# Side-chain replacements in a nanobody designed against FlgN

The target was the flagellar protein FlgN from Sphingomonas. Its site was a largely helical surface where hydrophobic side chains lay among polar and charged ones.

Target sequence: MSEMVLDRLIASQESLIAALDGDEAEAIEQALTGFAEAIGGLKGVAGWRDAPSVVTRVTHALQLAEAARIRTVYLADRPRRQIERLTAAGSGRVAAGLAYGRNGMMRA

Starting nanobody (VHH): DVQLQASGGGSVQAGGSLRLSCVASQNLSDMSILGWYRQVPGSQRERVALIVGDYTHYAGSVEGRFTISRDNAKNSIYLQMNNLKPEDSAVYYCRALDDRTYWGQGTQVTVSS

Here is the predicted structure of the unmutated complex.
């Protein structure tokens, strides 16, 4: 039982690393969901905090998950920023790059 | 914008060692994830090693032979490669991630049998 939970934690960590290789927000978010499930399973295992090798692995997995969360926040915001730029550029008086025209004039 | 300059590649015989260096134009302590990847022409770029905080991860094919490290004072990432094998021949790229992903230009490693 505890071997199965540890195996799932290891697998979730590998999935996070693989998702970060691809740098795709959806894949990273899916890997984070799997990580949260694996950590949840560990909470049901008595005495895991007494095994230094398990504690080290959990610590490293949490560091990795935090780095992945930071990356997903940025990646999730990029498409919205790009859509806003395209919408602004296509909706009239806004020139490339900004909501108020670069080379254009703000309505004053 | 971060620029990464990789160096330290070269030709060695099997069993030899090389140390790759990657110098960043900006403070590395701001980067969430640092790593080394490699690519043989016609193949996908593959992960060799990552460093996240004090956590390091290695591909199974290099574990025990390669060591990734960082020196924040020199804005540098290193890959110490020991007991090199012909299958380690590739172009090696360093990578840094925070809100963007950055790649070095690559450095060639060639291992003769």
């Amino acid at each position: 039982m505890s071997e199965m939970v540890l195996d799932r934690l290891i697998a979730s960590q590998e999935s996070l690393i693989a998702a970060l290789d691809g740098d795709e927000a959806e894949a990273i978010e899916q890997a984070l969901t799997g990580f949260a499930e694996a950590i949840g399973g560990l909470k049901g295992v008595a005495g895991w905090r007494d095994a230094p090798s398990v504690v080290t692995r959990v610590t490293h997995a949490l560091q990795l998950a935090e780095a992945a969360r930071i990356r997903t926040v940025y990646l999730a915001d990029r498409p919205r920023r790009q859509i806003e730029r395209l919408t602004a550029a296509g909706s009239g008086r806004v020139a490339a790059g900004l909501a108020y025209g670069r080379n254009g004039m703000m309505r004053a | 914008d971060v620029q990464l300059q990789a160096s330290g590649g070269g030709s060695v015989q099997a069993g030899g060692s090389l140390r790759l260096s990657c110098v960043a134009s900006q403070n590395l302590s701001d980067m969430s994830i640092l790593g080394w990847y490699r690519q043989v022409p016609g193949s996908q770029r593959e992960r060799v090693a990552l460093i996240v905080g004090d956590y390091t991860h290695y591909a199974g094919s290099v574990e025990g032979r390669f060591t990734i490290s960082r020196d924040n004072a020199k804005n540098s990432i290193y890959l110490q490669m020991n007991n090199l094998k012909p299958e380690d021949s590739a172009v090696y790229y360093c990578r840094a991630l925070d809100d963007r992903t950055y790649w070095g230009q690559g450095t060639q490693v060639t291992v003769s049998s």

All structures were computer models, and all binding outcomes were predicted from them, not measured. Residues are numbered sequentially along each chain, not by an antibody scheme, and belong to the binder unless marked as the target's. Each mutant was made from, and compared with, the best design so far, called the template.

## Arginine in place of Leu50, leucine in place of Asp54

In CDR2, Leu50 rested against target Ile17, while Asp54 grazed target His60 and Gln63. These replacements likely made a far poorer binder than the template. No reliable complex emerged, possibly because arginine brought a charge to a hydrophobic contact, although Leu54 may have contributed.

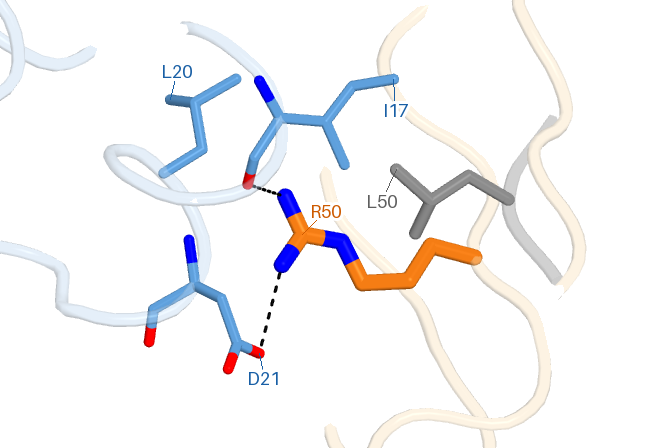
Arginine (orange) in place of Leu50 (gray), with target Ile17, Leu20 and Asp21 (blue). Here and below, any dashes link polar atoms that lie close in one sampled model; the description keeps to bonds found in a majority of the models.

## Tyrosine in place of Leu50, asparagine in place of Arg95

Leu50 contacted target Ile17, and Arg95 in CDR3 hydrogen-bonded to the backbone of target Leu20. The pair was predicted to destabilize the complex greatly. The binder's placement became uncertain; tyrosine may have been too bulky, or asparagine too short to reach that backbone.

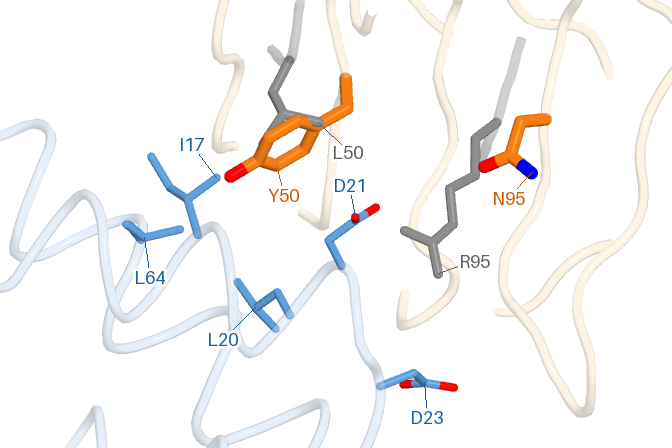
Tyrosine in place of Leu50 and asparagine in place of Arg95, with target Ile17, Leu20 and Asp23.

## Arginine in place of His57, phenylalanine in place of Asp99

His57 in CDR2 lay against target Ile17. Asp99 in CDR3 touched target Tyr74, and its backbone hydrogen-bonded to target Arg71. With both replacements in place, predicted binding was weaker than for the template. No dependable structure was available to explain the loss.

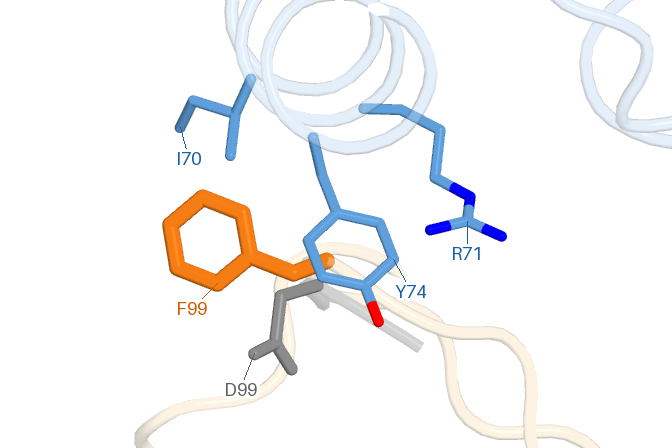
Phenylalanine in place of Asp99, with target Ile70, Arg71 and Tyr74.

## Tyrosine in place of Val52, glutamate in place of Arg95

Val52 in CDR2 met target Leu64, and Arg95 bonded to the backbone of target Leu20. Following these replacements, the modelled complex was far less stable and had no well-defined arrangement. Glutamate cannot donate a hydrogen bond as arginine does, and tyrosine may have crowded the helix.

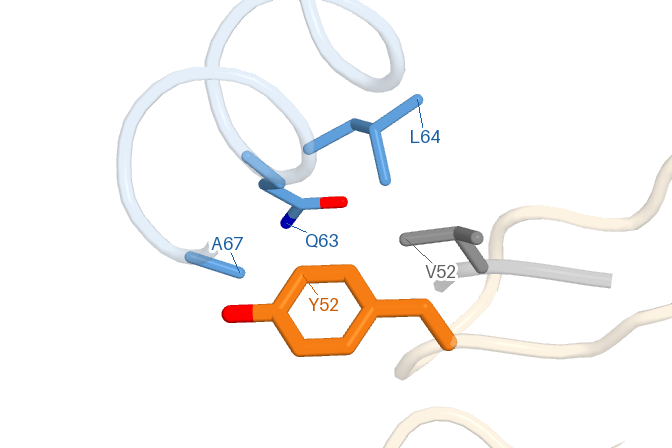
Tyrosine in place of Val52, with target Gln63, Leu64 and Ala67.

## Phenylalanine in place of Ser32, arginine in place of Thr101

Ser32 in CDR1 had no consistent partner, and Thr101 in CDR3 brushed target Asp23 and Arg71. This mutant was likely a much poorer binder. It could not be placed reliably, and the sparse original contacts did not explain why.

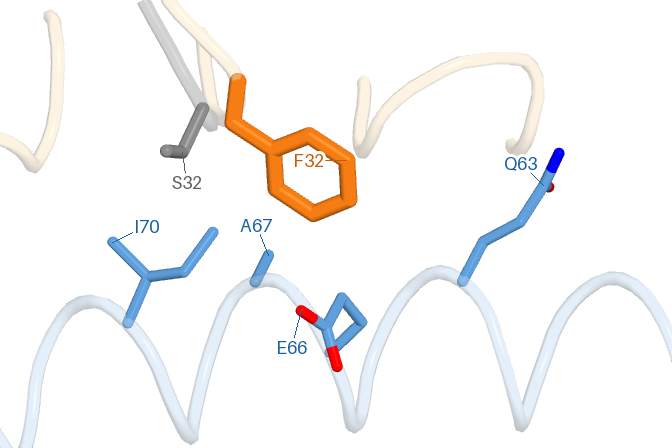
Phenylalanine in place of Ser32, overlaid on the template's pose, with target Gln63, Glu66, Ala67 and Ile70.

## Glycine in place of Tyr55, lysine in place of Arg100

Tyr55 in CDR2 spanned target Ile17, His60 and Leu64, while Arg100 in CDR3 leaned on target Tyr74. The replacements were computed to destabilize the complex severely. No clear binding mode remained. Losing the aromatic ring was a plausible cause, though its effect was not isolated.

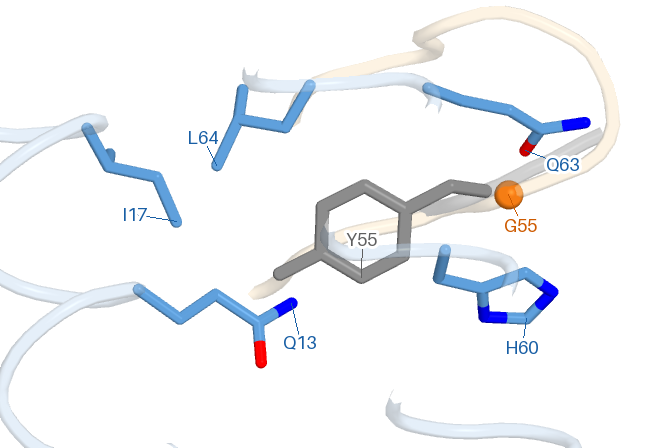
Glycine in place of Tyr55, with target Ile17, His60 and Leu64.

## Tyrosine in place of Ser32, proline in place of Tyr55

Ser32 lacked a steady contact, whereas Tyr55 covered target Ile17, His60 and Leu64. With these replacements, binding was expected to be far weaker. The geometry was unresolved. Proline may have distorted CDR2 besides removing the aromatic contacts, or position 32 may have lacked room for tyrosine.

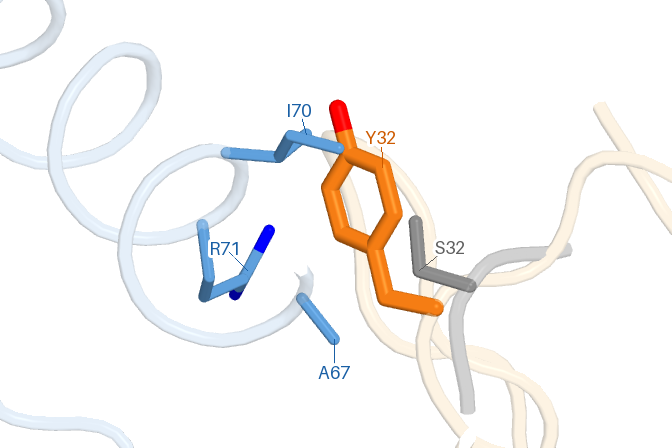
Tyrosine in place of Ser32, overlaid on the template's pose, with target Ala67, Ile70 and Arg71.

## Threonine in place of Asp54, asparagine in place of Asp98

Asp54 only skimmed target His60 and Gln63, as Asp98 in CDR3 did target Arg71. Following both replacements, the predicted complex was more stable, and this mutant became the template. Thr54 hydrogen-bonded to target Gln63, Asn98 lightly touched target Ile70 and Arg71, and Ser32 settled against target Ala67. The new bond or the reduced negative charge may have helped; neither replacement was tested alone.

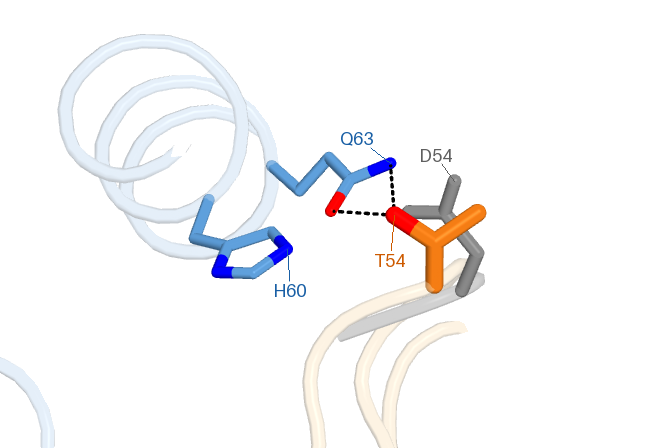
Threonine in place of Asp54, with target His60 and Gln63.

## Leucine in place of Thr54, tryptophan in place of Arg100

Thr54 bonded to target Gln63, and Arg100 both lay against and hydrogen-bonded to target Tyr74. The mutant was likely a far poorer binder than the template. The nanobody shifted, with Leu54 scarcely reaching target Gln63 and Trp100 lying on target Arg78 and Gln82. Arg95 and Asn98 gained hydrogen bonds, but Ser32, Leu50 and Val52 lost packing contacts. Leucine's lack of a polar group and tryptophan's bulk could each have favored the shift.

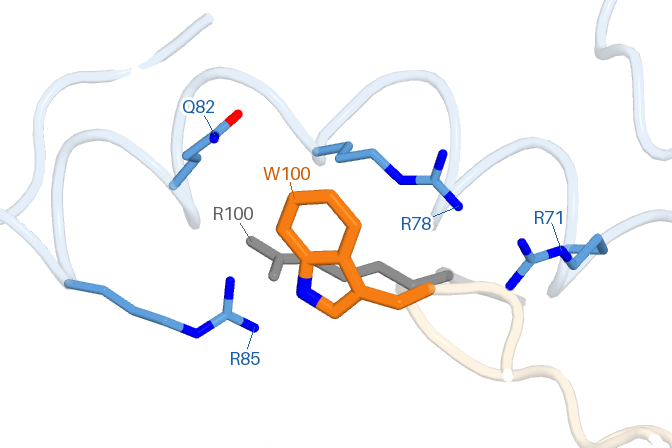
Tryptophan in place of Arg100, the template overlaid on the new pose, with target Arg78 and Gln82.

## Valine in place of Ile33, glutamine in place of Asp99

Ile33 in CDR1 contacted target Leu20 and Ala67; Asp99 met target Tyr74 and bonded through its backbone to target Arg71. The pair was predicted to stabilize the complex and was carried forward. Val33 retained only faint contacts, while Gln99 kept those of aspartate and added target Ile70. A longer, neutral side chain plausibly suited that hydrophobic surface, although valine's share was unknown.

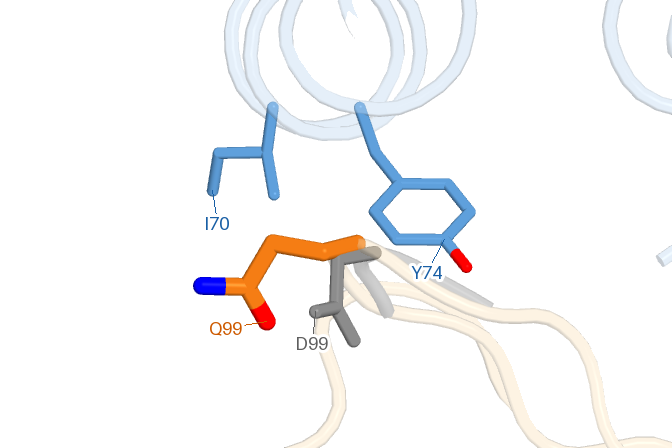
Glutamine in place of Asp99, with target Ile70 and Tyr74.

## Aspartate in place of Ser32, phenylalanine in place of Leu50

Ser32 sat against target Ala67, and Leu50 by now only grazed target Ile17. With both replacements in place, computed binding was weaker. Phe50 engaged target Ile17 and Leu64, but Tyr55 lost target Ile17, and Asp32 merely brushed target Ala67 and Ile70. The rings may have competed for one patch, or aspartate may have been ill suited to its nonpolar neighbors.

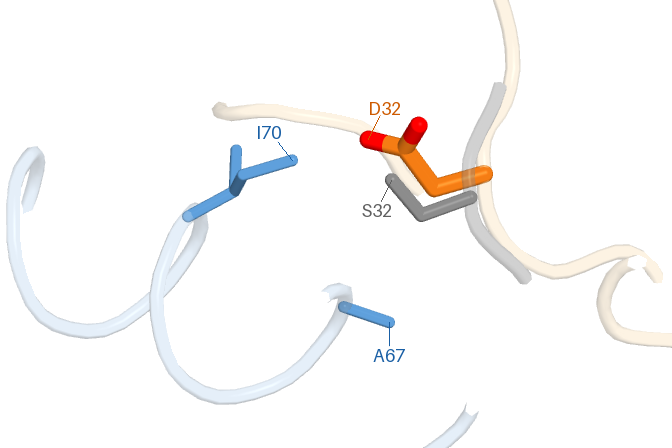
Aspartate in place of Ser32, with target Ala67 and Ile70.

## Asparagine in place of His57

His57 rested on target Ile17. Following this replacement, the modelled complex was more stable, and Asn57 joined the template. Asparagine hardly reached target Ile17, so the contacts did not account for the gain.

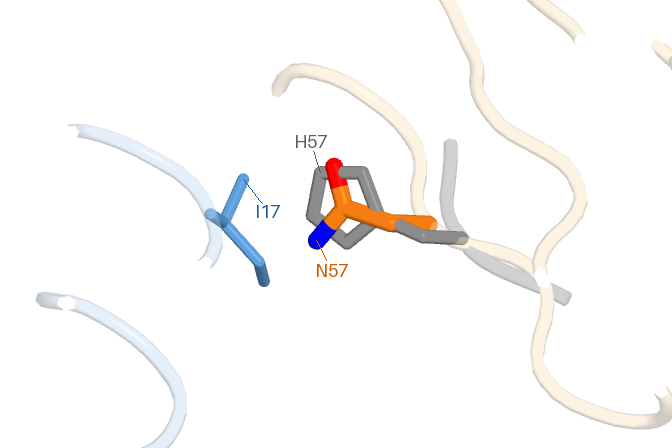
Asparagine in place of His57, with target Ile17.

## Glutamate in place of Arg95

In this template, Arg95 bonded to the backbone of target Leu20 and formed a salt bridge with target Asp23. Glutamate here likely made a far poorer binder. The nanobody docked differently, with Glu95 forming a salt bridge to target Arg8. The reversed charge probably could not be accommodated beside target Asp23.

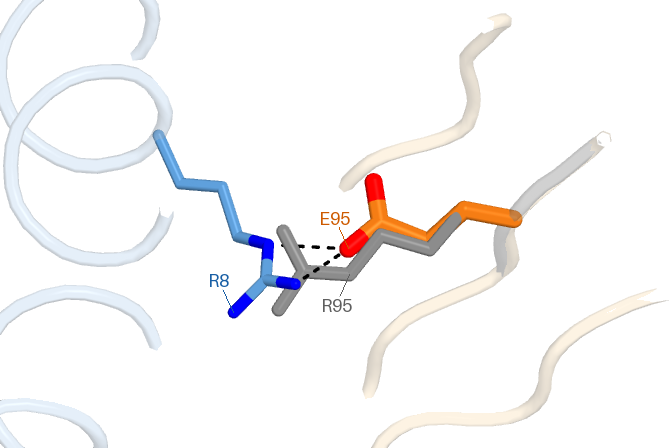
Glutamate in place of Arg95, the template overlaid on the new pose, with target Arg8.

## Methionine in place of Arg95

Arg95 linked target Asp23 and the backbone of target Leu20. Methionine was predicted to destabilize the complex greatly. No trustworthy arrangement was found, suggesting that a long side chain was insufficient without arginine's charge and hydrogen-bond donors.

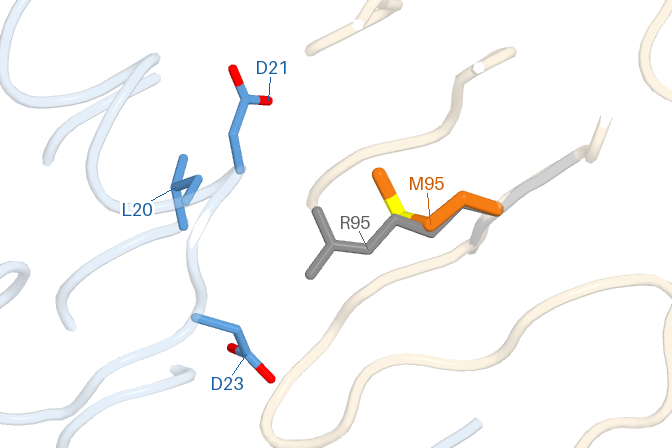
Methionine in place of Arg95, overlaid on the template's pose, with target Leu20, Asp21 and Asp23.

## Valine in place of Gly53, histidine in place of Arg95

Gly53 in CDR2 lightly touched target Gln63, and Arg95 held target Leu20 and Asp23. With these replacements, expected binding was far weaker. The binding mode was uncertain. Histidine, shorter and mostly neutral, probably could not stand in for arginine, and valine may also have strained CDR2.

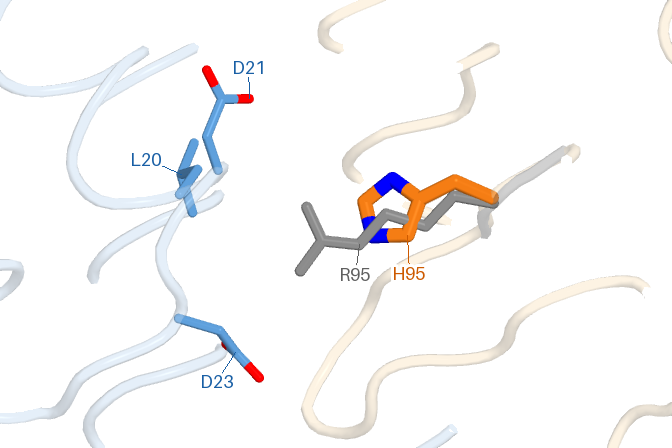
Histidine in place of Arg95, overlaid on the template's pose, with target Leu20, Asp21 and Asp23.

## Aspartate in place of Thr54, proline in place of Arg100

Thr54 bonded to target Gln63 through side chain and backbone, and Arg100 lay along target Tyr74. Following these replacements, the predicted complex was much less stable. The binder shifted: Pro100 still met target Tyr74, but Asp54 only grazed target His60. Val33 and Asn57 gained packing contacts while Ser32 and Leu97 lost theirs, and Arg95 gave up its bond to target Leu20 and approached the like-charged target Arg71. The lost hydrogen bonds or a proline-constrained CDR3 could have been responsible.

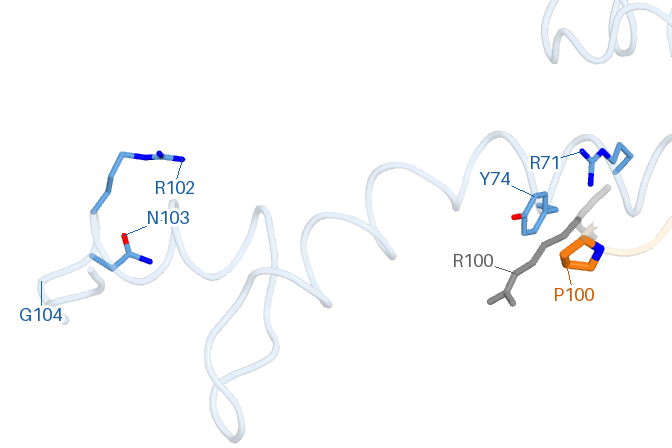
Proline in place of Arg100, with target Arg71 and Tyr74.

## Histidine in place of Gly53, asparagine in place of Tyr55

Gly53 skimmed target Gln63, while Tyr55 lay across target Ile17, His60 and Leu64. The mutant was likely a much poorer binder than the template. It had no reliable placement; asparagine perhaps could not cover the hydrophobic patch, or histidine crowded the loop.

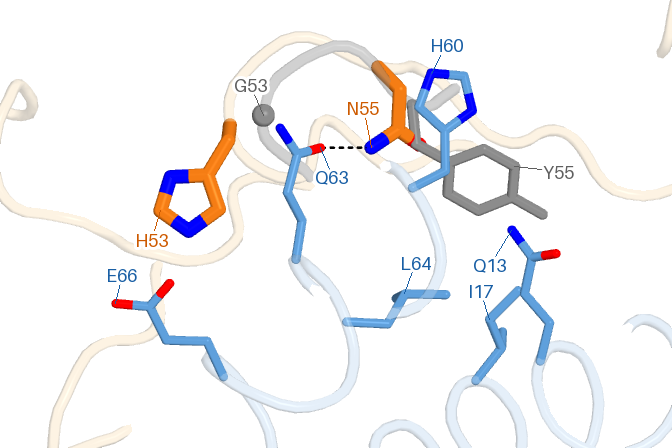
Asparagine in place of Tyr55 and histidine in place of Gly53, with target Ile17, His60, Gln63 and Leu64.

## Aspartate in place of Ser32

Ser32 contacted target Ala67. Aspartate was computed to destabilize the complex. Asp32 kept that contact, so lost packing was not the explanation. A charge beside a nonpolar surface may have been costly; together with the aromatic mutants, this suggested a preference for a small, neutral residue.

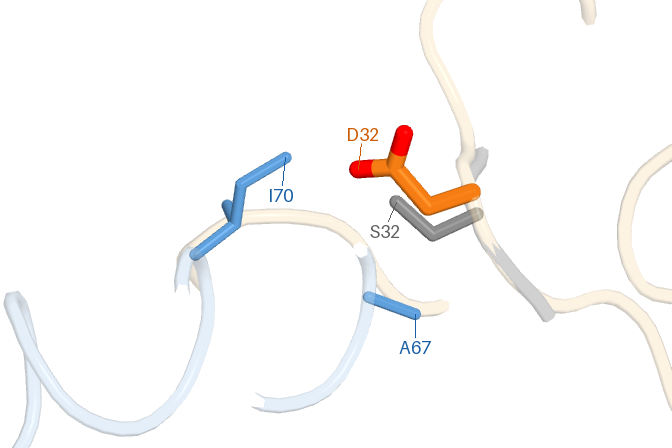
Aspartate in place of Ser32, with target Ala67 and Ile70.

## The best design and the target's preferences

The best design carried Val33, Thr54, Asn57, Asn98 and Gln99. It was predicted to bind far better than the starting nanobody, with a confidently modelled interface.

Final sequence: DVQLQASGGGSVQAGGSLRLSCVASQNLSDMSVLGWYRQVPGSQRERVALIVGTYTNYAGSVEGRFTISRDNAKNSIYLQMNNLKPEDSAVYYCRALNQRTYWGQGTQVTVSS

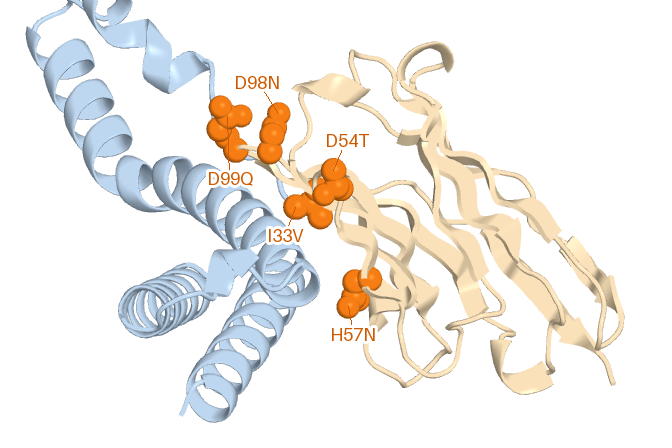
The final complex, with the target pale blue, the binder pale orange and the side chains that differ from the start as orange spheres.

The predictions most clearly favored arginine at position 95, engaging target Asp23 and the backbone of target Leu20. Framework Tyr37 and Arg47, never varied, held target Asp21. In CDR2, the models favored aromatic Tyr55 and compact Val52 on the hydrophobic patch of target Ile17 and Leu64, a hydrogen-bonding Thr54 facing target Gln63, and asparagine over histidine at 57. In CDR3, Leu97 met target Arg71, neutral Gln99 reached target Ile70, Arg71 and Tyr74, and Arg100 lay on target Tyr74.

Single replacements predicted that acidic or nonpolar residues at 95 and aspartate at 32 were best avoided. Paired replacements also disfavored, less certainly, larger side chains at 32, 50, 52 and 53, leucine or aspartate at 54, loss of the ring at 55, and tryptophan or proline at 100.